Designing an antibody Fv against a Pseudomonas syringae glycosyl transferase family protein

The binder covered a patch of short helices and loops, mixing charged, polar and nonpolar side chains, on a glycosyl transferase family protein from Pseudomonas syringae group genomosp. 7. Every structure and outcome here was computed, and none was measured.

Target sequence: MSFLPLTDKVHALQLQGRQVALFQPSERLAGAIVFYSQSLLETLASDRQLNSFLANADKNVAVMESLQVPRPPLRIIDSVKVGERSYYFVSQAPMAVDN

Starting Fv: VH: EVQLVQSGAEVKKPGASVKVSCKASGYLFILYLIYWVRQAPGQGLEWIGEIDVLNGKTNFNEKFKSRATLTVDTSTSTAYLELSSLRSEDTAVYYCAREGRDYYWGQGTLVTVSS VL: DIQMTQSPSSLSASVGDRVTITCKASQNIYKFVAWFQQKPGKAPKGLIRSADTLESGVPSRFSGSGSGTDFTLTISSLQPEDFATYYCQQDYSDPVTFGQGTKVEIK

Predicted starting complex, target first:
Amino acid sequence: MSFLPLTDKVHALQLQGRQVALFQPSERLAGAIVFYSQSLLETLASDRQLNSFLANADKNVAVMESLQVPRPPLRIIDSVKVGERSYYFVSQAPMAVDN
Amino acid sequence: EVQLVQSGAEVKKPGASVKVSCKASGYLFILYLIYWVRQAPGQGLEWIGEIDVLNGKTNFNEKFKSRATLTVDTSTSTAYLELSSLRSEDTAVYYCAREGRDYYWGQGTLVTVSS
Amino acid sequence: DIQMTQSPSSLSASVGDRVTITCKASQNIYKFVAWFQQKPGKAPKGLIRSADTLESGVPSRFSGSGSGTDFTLTISSLQPEDFATYYCQQDYSDPVTFGQGTKVEIK
Repeated sequence: MSFLPLTDKVHALQLQGRQVALFQPSERLAGAIVFYSQSLLETLASDRQLNSFLANADKNVAVMESLQVPRPPLRIIDSVKVGERSYYFVSQAPMAVDN
Repeated sequence: EVQLVQSGAEVKKPGASVKVSCKASGYLFILYLIYWVRQAPGQGLEWIGEIDVLNGKTNFNEKFKSRATLTVDTSTSTAYLELSSLRSEDTAVYYCAREGRDYYWGQGTLVTVSS
Repeated sequence: DIQMTQSPSSLSASVGDRVTITCKASQNIYKFVAWFQQKPGKAPKGLIRSADTLESGVPSRFSGSGSGTDFTLTISSLQPEDFATYYCQQDYSDPVTFGQGTKVEIK
């Protein structure tokens, strides 16, 4: 299976001026990114790093392998399937009033 | 099989420094933060600070910022805490922990500061 | 700094009891809460991350809930090995802070 569709989406976001980081990547994802991109993307190892990174909602995008994380509201801006696994591109959603 | 193994107990005099090591194994070291916590006898947990292994960036509890130094050696998968200008109230067990997905903790290092 | 206030500070319970420990944050921290178990002379052990996600290898009798400022750790049926001190932790913002701990003792 190929991670090329995922890395192509990363490159497209970077061409738009967005900053892309990996949230708690599996070793498989981290290795694939290095292999296909020939560079190591920033990684966000903790929920706090994710929260801080995504605070710049109009620039920063995180790649997530699961949507079950603590967070401010997130927006899924894209997704891709590689083999049996889905990968989600997320940004911080605008603040809303919860009831 | 994730393991964090810390260096042995230390006895220090006031004014000295201590350097505690934390050797990680069983996972890709650069993908996680290492944070440090201490626990004085009979007390709760107090966060000292953290280091991002990938880029070396640190964040500290302001209480320790002037006296604590966090470093990593990726070639040995080892993180270090150095605490200077030790006082008797620095007597505690010092823990390293991997922050990220699941938390894993080192076994602790007792540092005793007495004159 | 975000203060984490645990209740109760201690409790006595019997094997088989349902135990509930609460943690209140001084501001909205969404779900940025972890829970740890610590037995005397041992390092803390992770139980729950992200307020409600069970860590690997943790028995299903442990559960977490809450968001915002009010969080709960529940042990559905207390076992002999569950007598320990429990801590909540916020990691929403620096500095990372812990609750003062809740000691669960045998009745």

Binder residues are marked HC (heavy chain) or LC (light chain), and unmarked residues belong to the target. Numbering runs sequentially along each chain, without an antibody scheme. Each candidate was made from, and compared with, the best design so far, called the working design.

1. We began with HC E99D, LC K31R and LC F32Y. The glutamate had touched S46 and formed a salt bridge with R48, the lysine had rested on P70, and the phenylalanine had lain against D47, N51, P70 and R71. Computed binding went up sharply, and this became the working design. HC D99 kept the bridge, LC Y32 met D47 and P73 and hydrogen-bonded to N51, and LC R31 lay against R71 despite their like charges. Elsewhere, LC Y30 reached P73, LC D52 paired with R71 and LC D91 with R48, while HC L54 left L40 and hydrogen bonds from HC L28 to E27 and LC S50 to D47 disappeared. The added salt bridges may explain the gain, but no mutation could be credited alone.

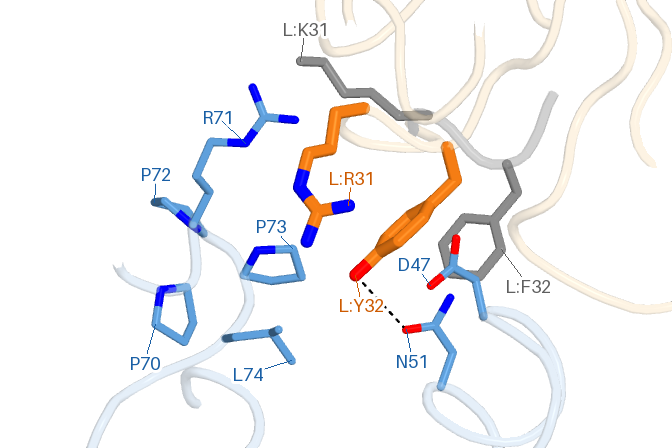
LC F32Y and LC K31R near D47, N51, P70, R71 and P73, with old side chains gray, new ones orange and target residues blue. These views use one predicted model apiece and draw its polar contacts as dashes; the discussion ignores those that don't recur across predictions.

2. Next came HC D99S, LC Y30N and LC Y32W. The aspartate had paired with R48, LC Y30 had touched P73, and LC Y32 had contacted D47, N51 and P73. The candidate ranked far worse and could not be placed reliably on the target. Losing a charge beside R48 and reshaping the aromatic cover over P73 were both plausible causes.

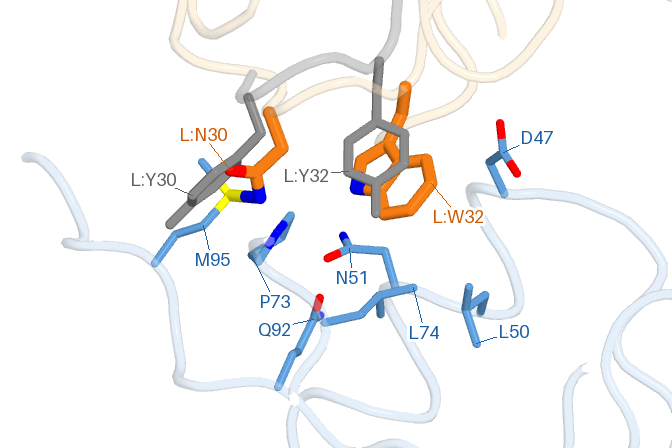
LC Y32W and LC Y30N with D47, N51 and P73.

3. HC D52S changed a residue that hydrogen-bonded to Q49, while HC Y103T and LC P95T changed positions without steady target contact. The set was predicted to be beneficial and became the working design. Serine kept the Q49 bond, so that bond apparently needed no charge. HC L28 regained its backbone bond to E27, and HC L31 gained contact with E27 and A30. Lost were the HC G100 backbone bond to Q24, the LC Y32 bond to N51 and the LC D94 bridge to R48. This exchange did not clearly explain the improvement.

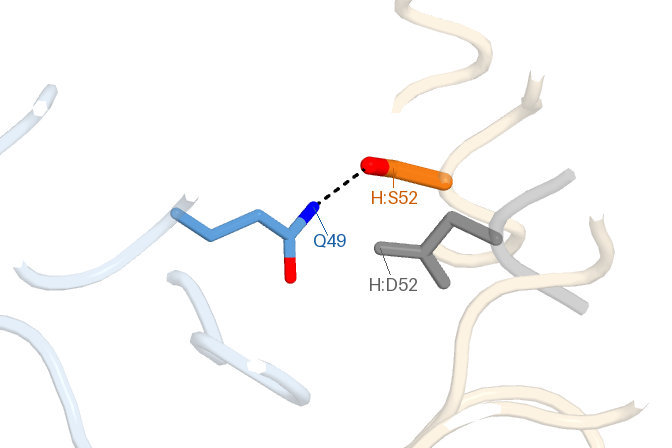
HC D52S beside Q49.

4. This candidate combined HC Y27I, LC D91N and LC Y92V. HC Y27 had grazed E27. LC D91, though close to the like-charged D47, had held R48 by both a salt bridge and a backbone hydrogen bond. LC Y92 had touched N51 and M95, its backbone bonding to N51. Computed binding fell steeply, leaving no trustworthy pose. Asparagine resembles aspartate in shape, so the missing charge was a suspect, as was the missing LC Y92 ring.

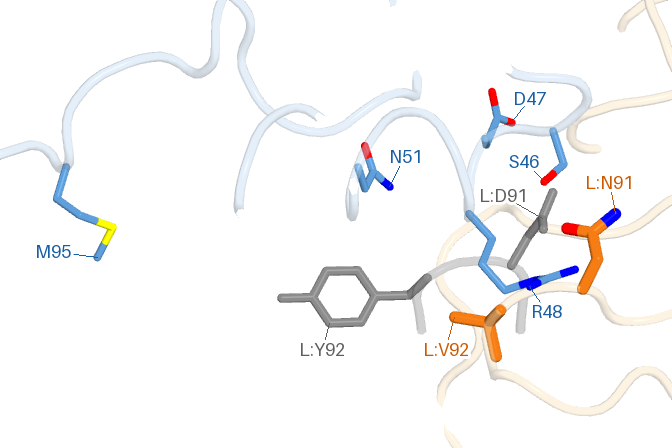
LC D91N and LC Y92V with D47, R48, N51 and M95.

5. HC E50W and LC D91H each replaced a salt-bridge partner of R48, and HC G100Y replaced a glycine that brushed Q24 and A45. The candidate came out far behind in the prediction, its placement uncertain. Exchanging acids for rings probably left the arginine's charge poorly compensated.

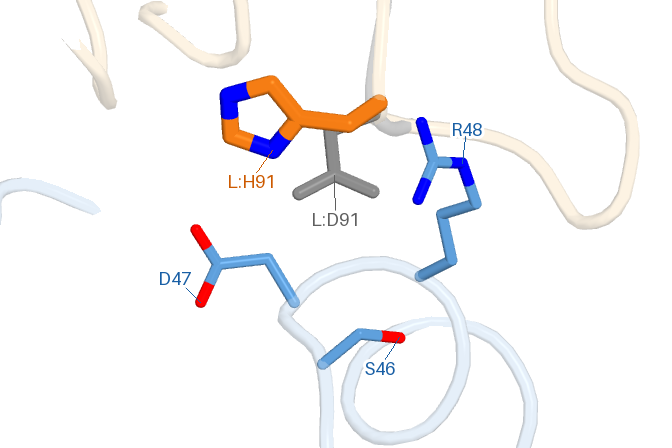
LC D91H with S46, D47 and R48.

6. LC R31K and LC Y32F restored starting residues at positions touching R71 and D47, N51 and P73, respectively, while LC D91L replaced an acid paired with R48. The combination was predicted to be strongly deleterious, with no dependable pose. The starting design had bound in the model with that lysine and phenylalanine, which cast more suspicion on leucine in a charged site.

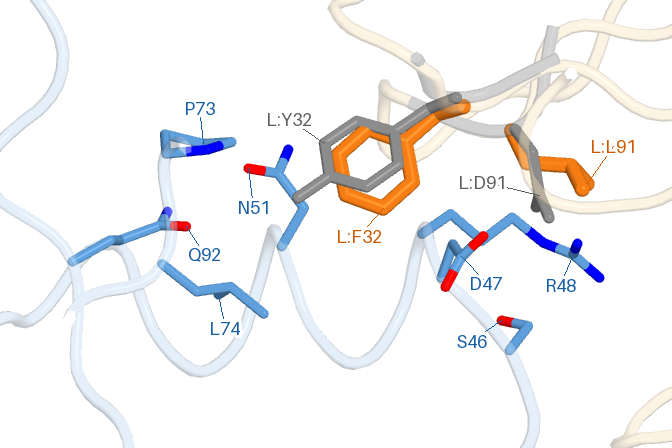
LC Y32F and LC D91L, laid onto the working design's pose, near D47, R48, N51 and P73.

7. HC L31I altered the leucine against E27 and A30, LC Y30W the tyrosine on P73, and LC Y32I the tyrosine spanning D47, N51 and P73. This ranked much worse, and the model found no convincing arrangement. All the replacements were hydrophobic, suggesting that shape mattered: branched isoleucine cannot reproduce a flat ring.

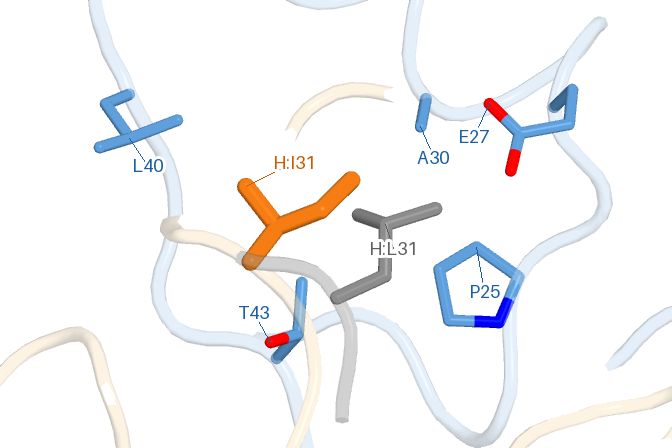
HC L31I with P25, E27 and A30.

8. Here HC Y27R was joined by LC R31K and LC D91A. The original residues had skimmed E27, leaned on R71 and bridged to R48, respectively. Computed binding dropped a long way, and the pose became unreliable. Any attraction between the new arginine and E27 was evidently insufficient, perhaps because alanine offered R48 no charge.

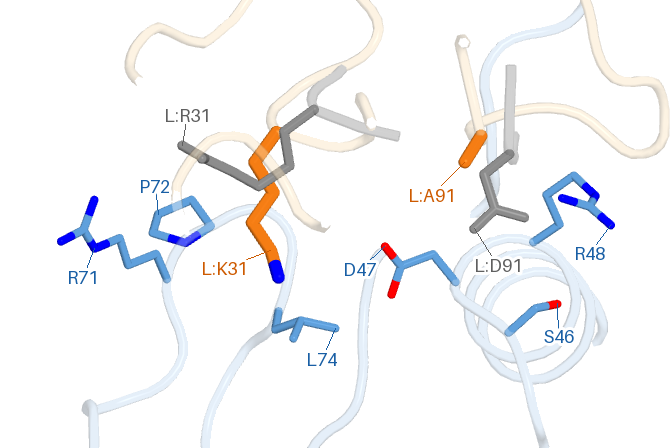
LC D91A and LC R31K with D47, R48 and R71.

9. LC D91I, LC Y92F and LC S93E rewrote a stretch of the third light-chain loop that had paired with R48, covered N51 and M95, and lightly touched R48 again. The prediction put it far behind, without a settled pose. An acid at LC 93 apparently could not stand in for the one at LC 91, although the tyrosine's lost hydroxyl may also have mattered.

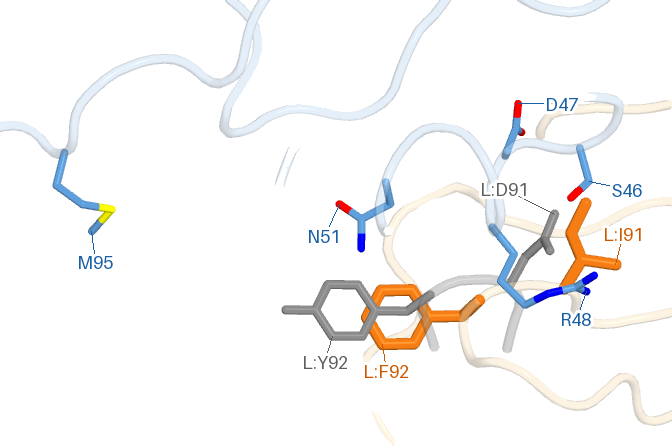
LC D91I and LC Y92F with R48, N51 and M95.

10. We then had HC Y35F, LC D52T and LC V96I. The tyrosine had just reached R48, the valine had rested against it, and the aspartate had paired with R71. The candidate ranked far worse and lacked a credible pose. Threonine could not supply the R71 salt bridge, and even modest changes around R48 may have disturbed its fit.

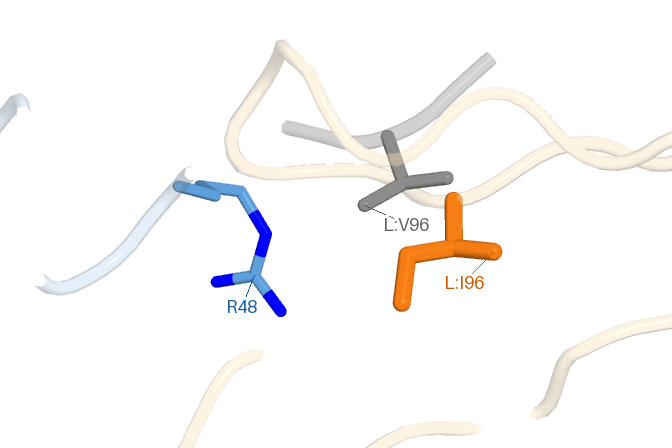
LC V96I beside R48.

11. HC L31K, HC R101L and LC V96Q changed residues lying against E27 and A30, Q24, and R48, respectively. They were predicted to be highly deleterious, and no reliable complex emerged. Nonpolar contacts had been made polar and a charged one nonpolar, so any of these could have been mismatched.

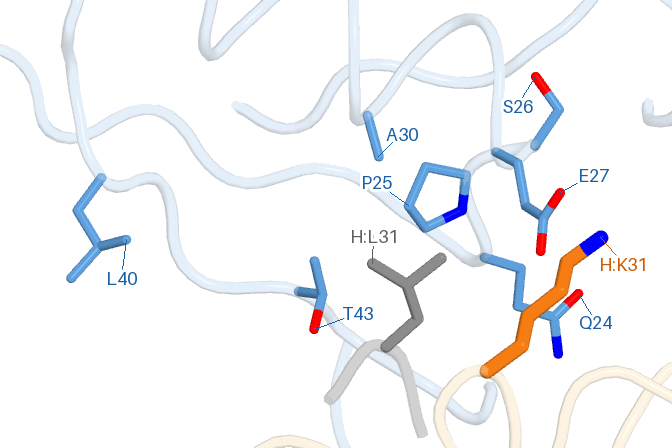
HC L31K with P25, E27 and A30.

12. HC L33Y replaced the leucine against A45 and Q49, while LC D52Y and LC D91Q replaced the acids facing R71 and R48. Computed binding went down heavily, with the binder's position unresolved. Both arginines lost a countercharge, a likely cost whether or not the larger ring fitted at HC 33.

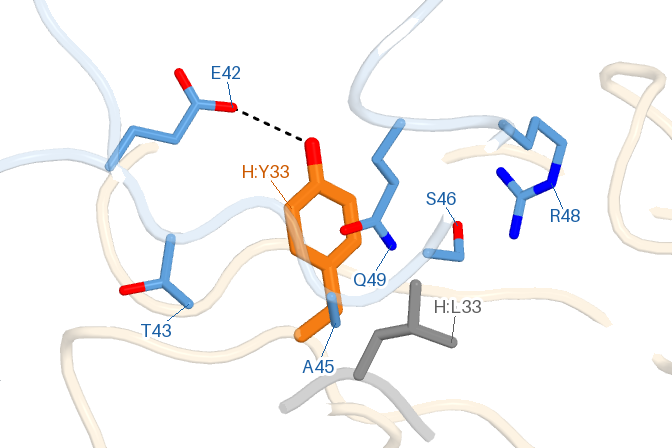
HC L33Y with A45, R48 and Q49.

13. LC D52E lengthened the partner of R71, LC D91F replaced a partner of R48, and LC Y92N changed the residue over N51 and M95. This came out well behind in the prediction, with no believable placement. Glutamate preserved its charge, so the losses at LC 91 and LC 92 seemed likelier causes, though its extra length remained a possibility.

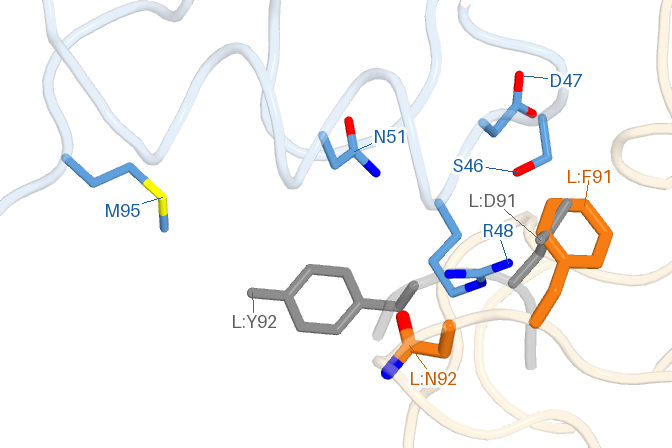
LC D91F and LC Y92N with R48, N51 and M95.

14. HC G100R and HC R101F altered the third heavy-chain loop, where glycine had skirted Q24 and A45 and arginine had touched Q24. LC R31K accompanied them at the R71 contact. The ranking was far worse, and the pose doubtful. The loop may have needed glycine's small size or flexibility, although that change was not isolated.

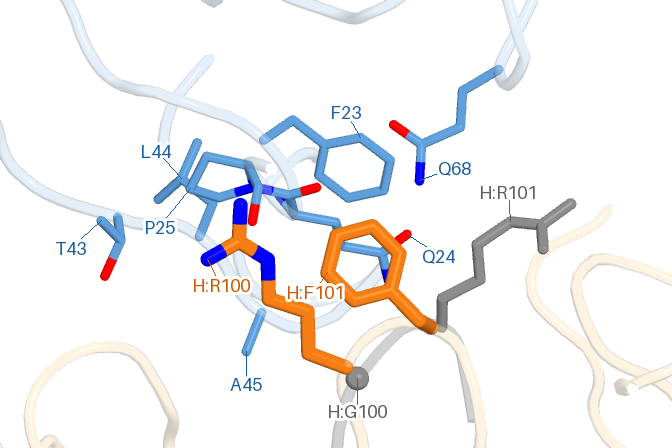
HC R101F and HC G100R, overlaid on the working design's pose, near Q24, P25 and A45.

15. HC G100L changed the same glycine near Q24 and A45, LC D52G removed the acid paired with R71, and LC D94R replaced a residue hydrogen-bonded to S52. Computed binding declined greatly, and no pose could be trusted. Removing acids and adding arginine plausibly worked against a site presenting arginines of its own.

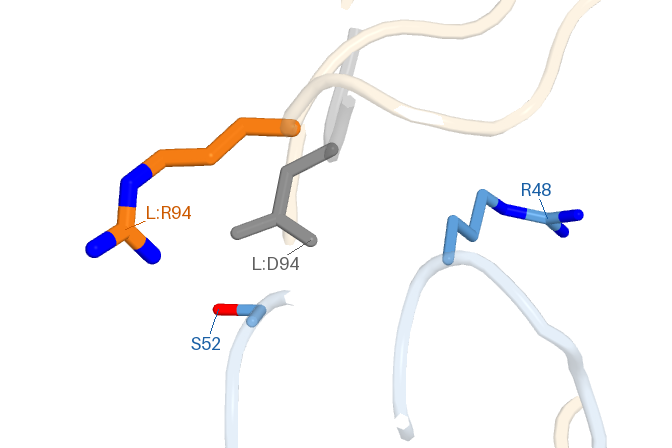
LC D94R, superimposed on the working design's pose, with R48 and S52.

16. HC L31I, HC S52L and HC D99N changed the contact with E27 and A30, the hydrogen bond to Q49 and a salt bridge to R48. The set was predicted to be markedly deleterious, leaving the binding geometry uncertain. Leucine cannot make the side-chain bond that aspartate and serine had both provided, and asparagine lacks the charge, so either loss could have contributed.

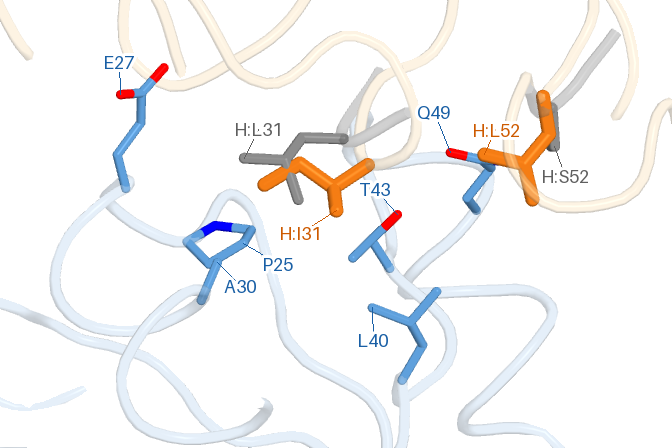
HC L31I and HC S52L with E27, A30 and Q49.

The best design overall was candidate 3, carrying HC D52S, HC E99D, HC Y103T, LC K31R, LC F32Y and LC P95T. It ranked far better than the start, and its predicted interface was moderately confident.

Final Fv: VH: EVQLVQSGAEVKKPGASVKVSCKASGYLFILYLIYWVRQAPGQGLEWIGEISVLNGKTNFNEKFKSRATLTVDTSTSTAYLELSSLRSEDTAVYYCARDGRDTYWGQGTLVTVSS VL: DIQMTQSPSSLSASVGDRVTITCKASQNIYRYVAWFQQKPGKAPKGLIRSADTLESGVPSRFSGSGSGTDFTLTISSLQPEDFATYYCQQDYSDTVTFGQGTKVEIK

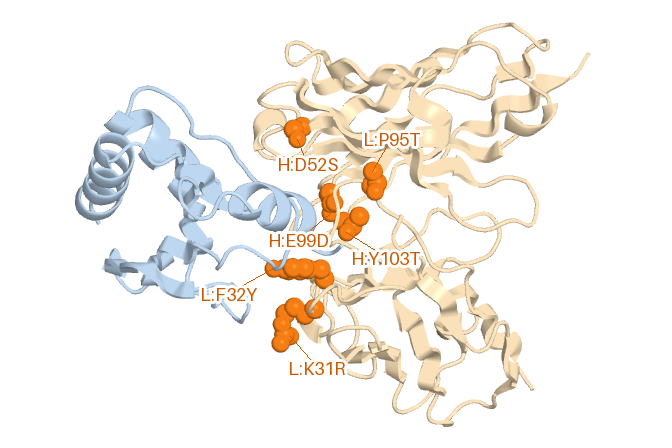
The final complex, with the target pale blue, the binder pale orange and side chains that differ from the start as orange spheres.

What did this target want? Mutations always came in groups, so the lessons for single positions remained inferences. Above all, the predictions favored acids around R48, at HC 50, HC 99 and LC 91, with another at LC 52 facing R71. Every candidate that removed one of these charges ranked far worse.

Around that center, they favored tyrosines at LC 30, LC 32 and LC 92 to cover P73, N51 and M95, and valine at LC 96 against R48. On the heavy chain, they favored leucines at HC 31 against E27 and A30 and at HC 33 against A45 and Q49, and a small hydrogen-bonding residue at HC 52 for Q49. The changes to avoid, on these predictions, were neutralizing the arginines' partners, trading the tyrosines for smaller nonaromatic residues, and putting bulk in place of HC G100.